Biochemist: The target is a DUF2188 domain-containing protein from Luteimonas.

Target sequence: MSNPTTHIEVQPEHDGGWSVARNRIIDGYFNSLQAANDYASACAQRAKRAGLDVRLLIWPDEPPSDAAA

Starting minibinder sequence: SSPAEREREDRRFLRHAERELDRSPDPRRTVARIVAGLERSNSLRLALNAVRLLARRGLDEGAERVRRFARRAFGIEIEVPRRQ

Predicted starting complex, target first:
């Protein structure tokens, strides 16, 4: 039986901030993409040390606020 | 060096790499330099930012080299969403 995969996602929020979700559960909110990536990186490494397979979804650039969002 | 110093160094490293890409018609040397810097720093955060830079510039082969490094060094599959 293989190890379960942990999905860690950095997601933009409507207010211009960023959230990090672990297995679809929001685990943190950050004012910048860099802070969100730092948190997601730490989570990913911790999960990997625990023997989980990890998929880490990041954004290629800070998207401009879409006014809506 | 402290974590804050490391972060500043990483940002400076990637800014220099980005400027080099702007001035050079052959990105392969810059991609190799990025990978070498990753091997020295062994930083997932730097790898994430490098994938972002290369993907943003359409340098998919380079981005894949960095993703492959992250798989080997950290066991982590980095994915980047694409916009329509």

Structural biologist: All structures and binding outcomes here are computed predictions, with no experiment behind them.

Biochemist: How do the binder edits E7I, in helix 1, and E79D, in its strand, affect recognition of the target?

Structural biologist: The starting design, our first reference, has no reliable pose, so neither glutamate has assignable contacts. Predicted recognition looks essentially the same. The new design cannot be placed either, and the reference stays.

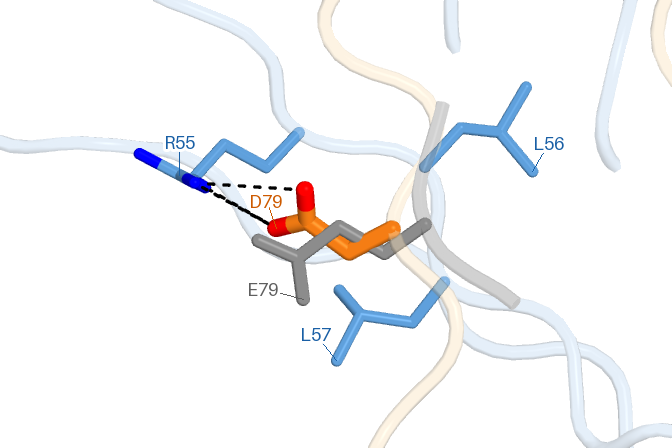
E79D near target Arg55, Leu56 and Leu57, with the old side chain gray, the new one orange and target residues blue. Dashes in these pictures mark polar contacts in a single prediction; the text counts only contacts that most of the models share.

Biochemist: Could I76Y, in a binder loop, weaken the interaction?

Structural biologist: Ile76 likewise has no defined partners, and yes, the edit is predicted to weaken it. The tyrosine design's placement is also uncertain, so contacts cannot say why.

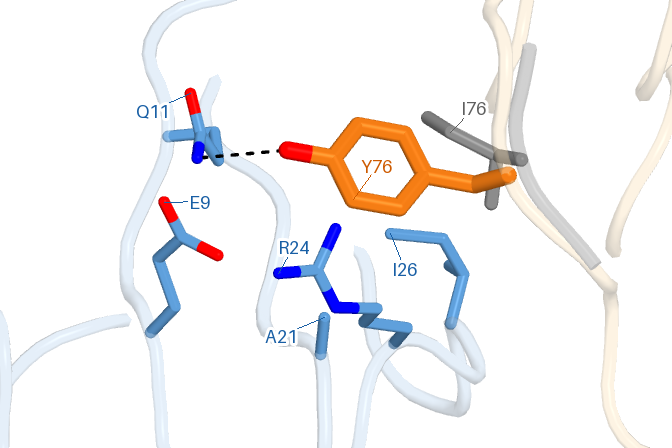
I76Y near target Glu9, Gln11 and Arg24, with the old binder overlaid on the new pose.

Biochemist: Can the P81A design out-bind the reference?

Structural biologist: Pro81 follows the binder's strand, its contacts undefined. Yes, it is predicted to, and it becomes the reference. A credible pose appears, with Ala81 against target Leu57 and Trp59 and a backbone hydrogen bond to Ile58. Alanine has the backbone NH that proline lacks, which may help in this particular sequence.

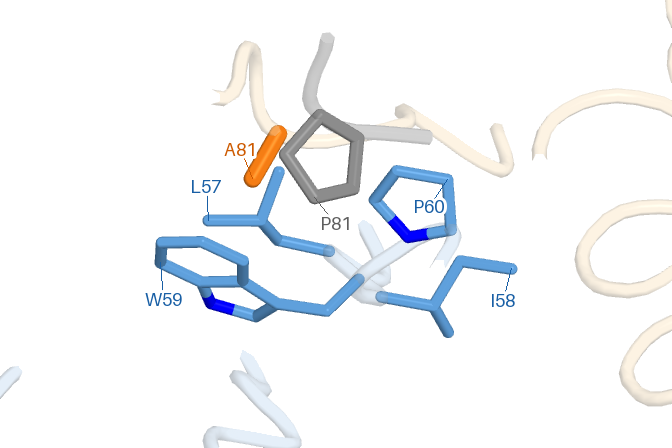
P81A beside target Leu57, Ile58, Trp59 and Pro60.

Biochemist: Describe how the L48M design binds compared with the reference.

Structural biologist: Leu48, in binder helix 3, touches target Leu56 and Ile58. Modelled binding is tighter, and the edit is kept. Met48 retains both partners and adds target Asn37 and Ser41. Its longer, flexible side chain probably covers this surface better, although binder Val51 and Arg52 each give up some packing.

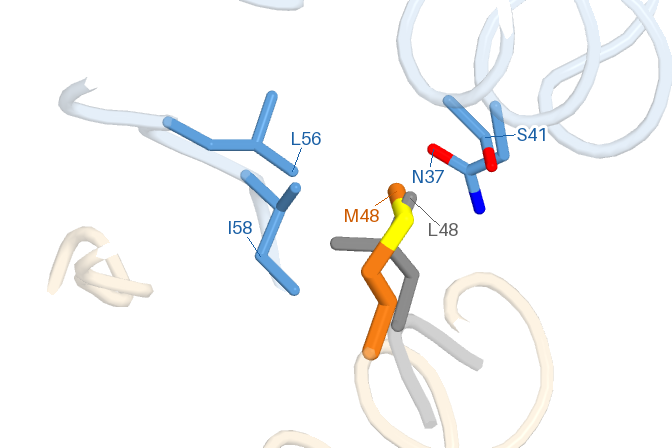
L48M among target Asn37, Ser41, Leu56 and Ile58.

Biochemist: What is your verdict on E77K: a help, a hindrance or neither?

Structural biologist: Binder Glu77 pairs its backbone with target Val54 and Leu56 and lies against Arg55. Neither, by prediction, so the reference stands. Lys77 preserves the pairing but brings positive charge near that arginine. New hydrogen bonds elsewhere may offset the repulsion.

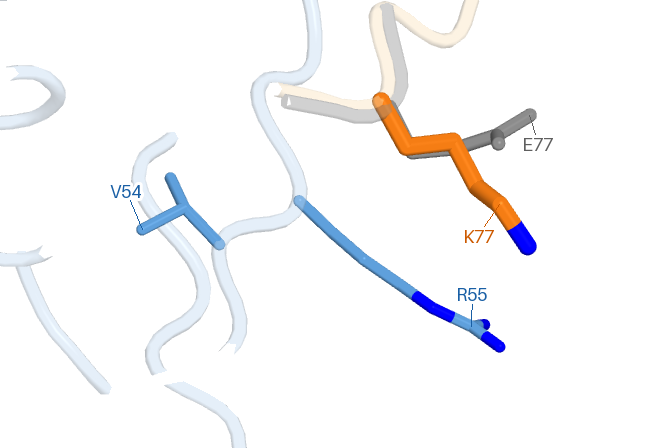
E77K beside target Val54 and Arg55.

Biochemist: Does I76E compromise binding?

Structural biologist: Binder Ile76 now nestles among target Ala44, Val54 and Leu56. Yes, predicted binding suffers badly. No dependable pose remains, probably because this hydrophobic patch cannot compensate a carboxylate for losing its surrounding water.

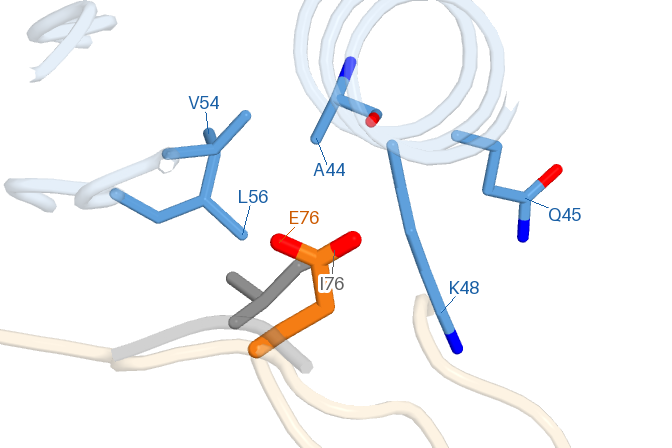
I76E with target Ala44, Lys48, Val54 and Leu56.

Biochemist: Help me understand the effect of A81R on recognition.

Structural biologist: Binder Ala81 touches target Trp59 and hydrogen-bonds to the Ile58 backbone. Computed recognition is about the same, so alanine stays. Arg81 keeps both contacts and forms a salt bridge with target Glu9, but binder Arg52 loses its bridge to target Asp61. The two changes may cancel.

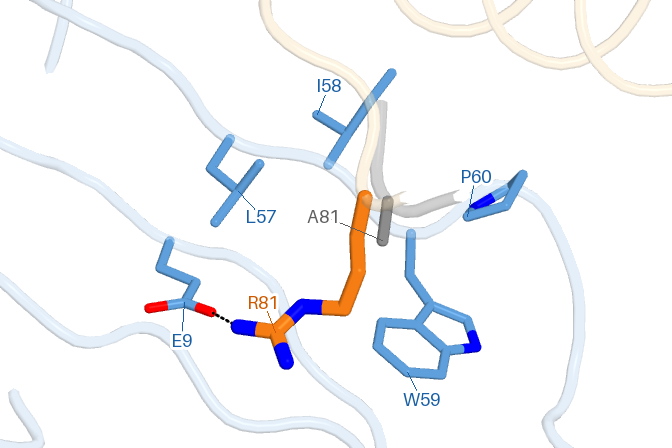
A81R with target Glu9, Ile58 and Trp59.

Biochemist: Could G75W together with V80M weaken the interaction?

Structural biologist: These positions flank the binder's strand: Gly75 grazes target Lys48 and Val54, while Val80 rests on target Ile58. Yes, severe weakening is predicted, and the binder no longer docks convincingly. Tryptophan might strain a loop suited to glycine, or methionine might crowd the strand's end, but their effects cannot be separated.

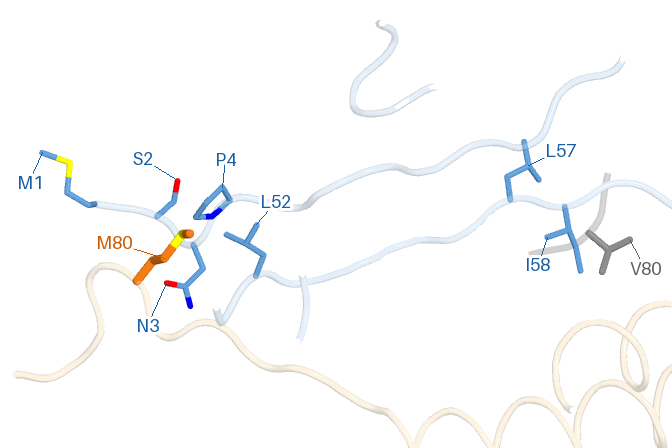
V80M overlaid on the earlier design's pose, with target residues including Leu57 and Ile58.

Biochemist: Can a design with R52T and A63V out-bind the reference?

Structural biologist: Arg52, in binder helix 3, touches target Ile58, hydrogen-bonds to the Trp59 backbone and forms a salt bridge with Asp61. Binder Ala63, in helix 4, has no persistent partner. Yes, it is expected to, and both edits carry forward. Thr52 meets target Leu33 and Pro60, while Val63 stays off the interface. Binder Arg11, Asn49 and Ala55 gain contacts with target Gln34, Asn37 and Pro60, respectively. A shorter residue at 52 may let the helix settle closer, though neither edit can be credited alone.

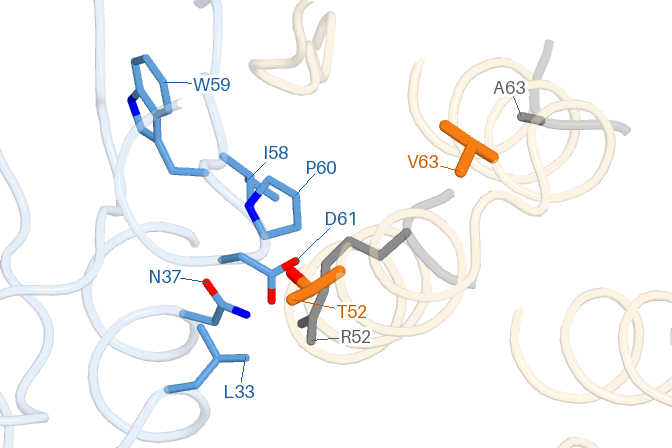
R52T and A63V, with target Leu33, Ile58, Pro60 and Asp61.

Biochemist: Is L44E a help, a hindrance or neither?

Structural biologist: Leu44, in binder helix 3, lies against target Ser41, Gln45 and Leu56. A major hindrance, the predictions say. Glu44 keeps only Gln45, and binder Met48 and Ile76 lose some packing too. The charge probably disrupts the nonpolar cluster around target Leu56.

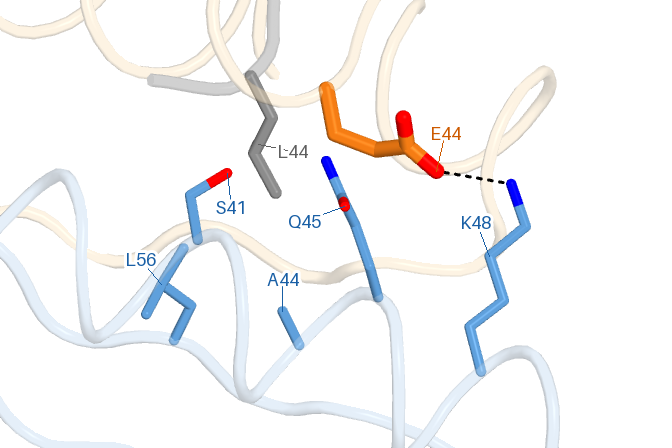
L44E near target Ser41, Gln45 and Leu56.

Biochemist: Does A81P compromise binding relative to the reference?

Structural biologist: Binder Ala81 currently contacts target Leu57 and Trp59, with its backbone bond to Ile58. No, it is a predicted improvement, and proline is kept. Pro81 retains the packing without the hydrogen bond, so that bond is evidently dispensable here. Since the opposite edit helps in the starting sequence, the preference seems to depend on context. Perhaps proline's rigidity pays once the rest of the interface fits.

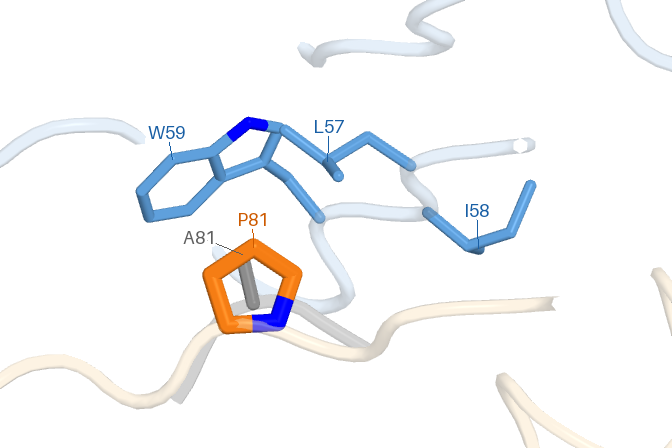
A81P beside target Leu57, Ile58 and Trp59.

Biochemist: What does E18R do to recognition?

Structural biologist: Glu18, in binder helix 1, has no lasting contact with the target. Predicted recognition suffers, so glutamate stays. Arg18 has no partner either, and binder Arg56 actually gains a hydrogen bond to the backbone of target Asp61. The contacts do not explain the decline.

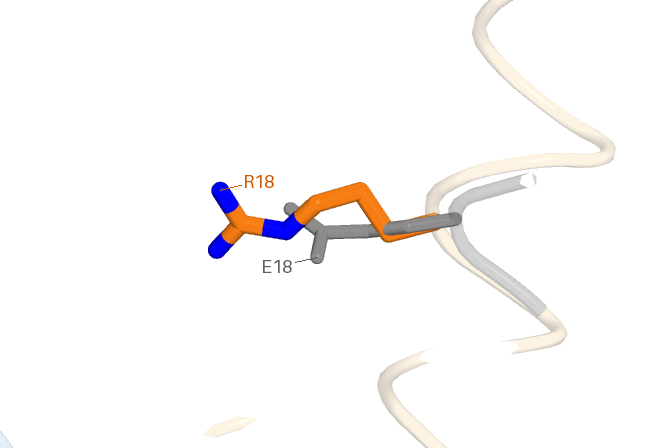
E18R, with no target residue near enough to show.

Biochemist: Could A55I weaken the interaction?

Structural biologist: Ala55, in binder helix 3, sits against target Pro60. Yes, modelled binding is far weaker. Ile55 still touches that proline, but binder Arg56 loses its hydrogen bond to the proline's backbone. Binder Glu79 gains contact with target Arg55, without rescuing the design. The bulkier, branched side chain may wedge the helix away.

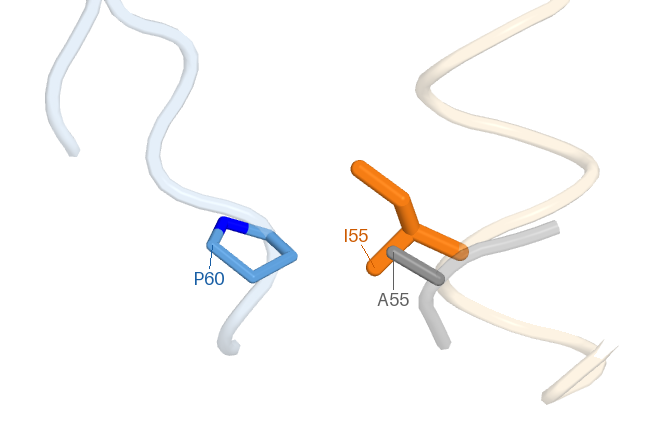
A55I beside target Pro60.

Biochemist: Can the T30A design out-bind the reference?

Structural biologist: Thr30, in binder helix 2, does not consistently touch the target. Yes, it is predicted to, and it becomes the reference. Ala30 adds no contact to account for this. Alanine favors helices more than threonine does, so it may steady the fold.

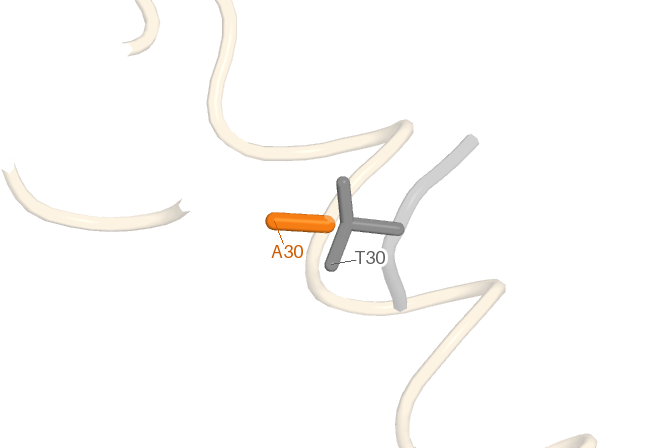
T30A, with no target residue within drawing range.

Biochemist: Describe how the P25G design compares with the reference.

Structural biologist: Pro25 lies in a binder loop off the interface. The design is predicted to bind more tightly and takes over as the reference. Gly25 has no partner itself, but binder Arg6 gains a salt bridge with target Asp38, and binder Glu7 reaches target Ser32 and Gln34. Binder Asn49 loses its bond to target Asn37. A more flexible loop may let helix 1 lean toward the target.

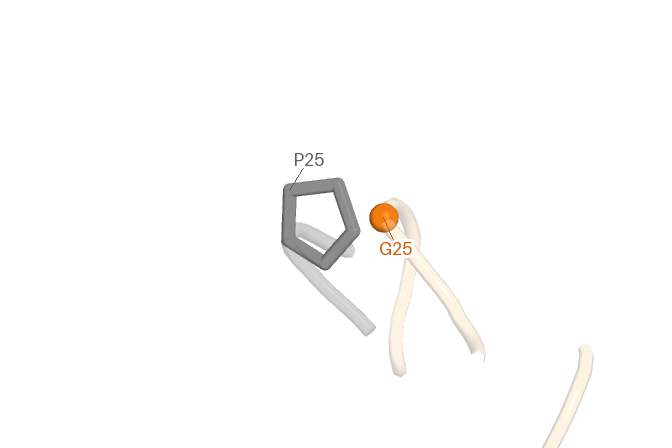
P25G, with no target residue close enough to appear.

Biochemist: Do E7T and D10F together compromise binding?

Structural biologist: In binder helix 1, Glu7 hydrogen-bonds to target Ser32, and both Glu7 and Asp10 touch target Gln34. Yes, predicted binding is weaker, and the reference stays. Neither Thr7 nor Phe10 holds a contact. Binder Arg6 also loses its bridge to target Asp38, and binder Asn49 its bond to target Gln34. This polar patch probably suits the original pair better, though either edit could be responsible.

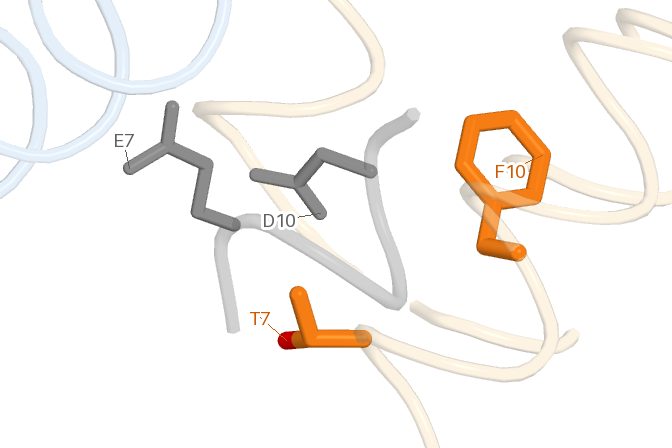
E7T and D10F, with the old binder overlaid on the new pose and no target residue near enough to draw.

Biochemist: Which design ranks best overall?

Structural biologist: The one carrying P25G, T30A, L48M, R52T and A63V, with proline again at 81. It has a confidently modelled interface and is predicted to bind far better than the start.

Its sequence: SSPAEREREDRRFLRHAERELDRSGDPRRAVARIVAGLERSNSLRLAMNAVTLLARRGLDEGVERVRRFARRAFGIEIEVPRRQ

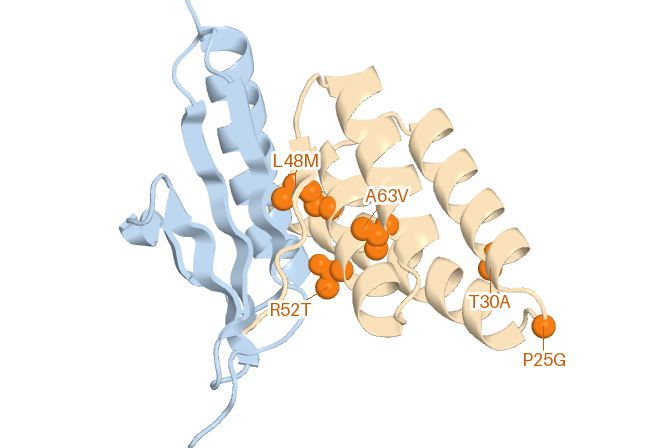
The whole final complex, target pale blue and binder pale orange, with side chains that differ from the start as orange spheres.

Biochemist: What does this target want from a binder?

Structural biologist: The predictions favor a strand that pairs, through the backbone of binder positions 77 and 79, with target Leu56 and Ile58. Beside it, they favor hydrophobic side chains: binder Leu44, Met48, Ile76 and Ile78 around target Leu56, and Val51 on target Ile58. Compact residues appear to suit binder positions 52 and 55, facing target Leu33 and Pro60. Binder position 81 covers target Leu57 and Trp59 with alanine or proline, depending on context.

Around this core, the best model uses polar side chains. Binder Arg6 and Arg45 pair with target Asp38, binder Glu79 with target Arg55, and binder Glu7, Asp10 and Asn49 gather at target Gln34. Binder Arg56 and Arg83 hydrogen-bond to the target's backbone between Pro60 and Glu62. Away from the interface, binder Gly25 and Ala30 are favored, as is glutamate over arginine at 18.

The predictions argue most strongly against glutamate at binder position 44 or 76, isoleucine's bulk at 55, and enlarging 75 and 80 together.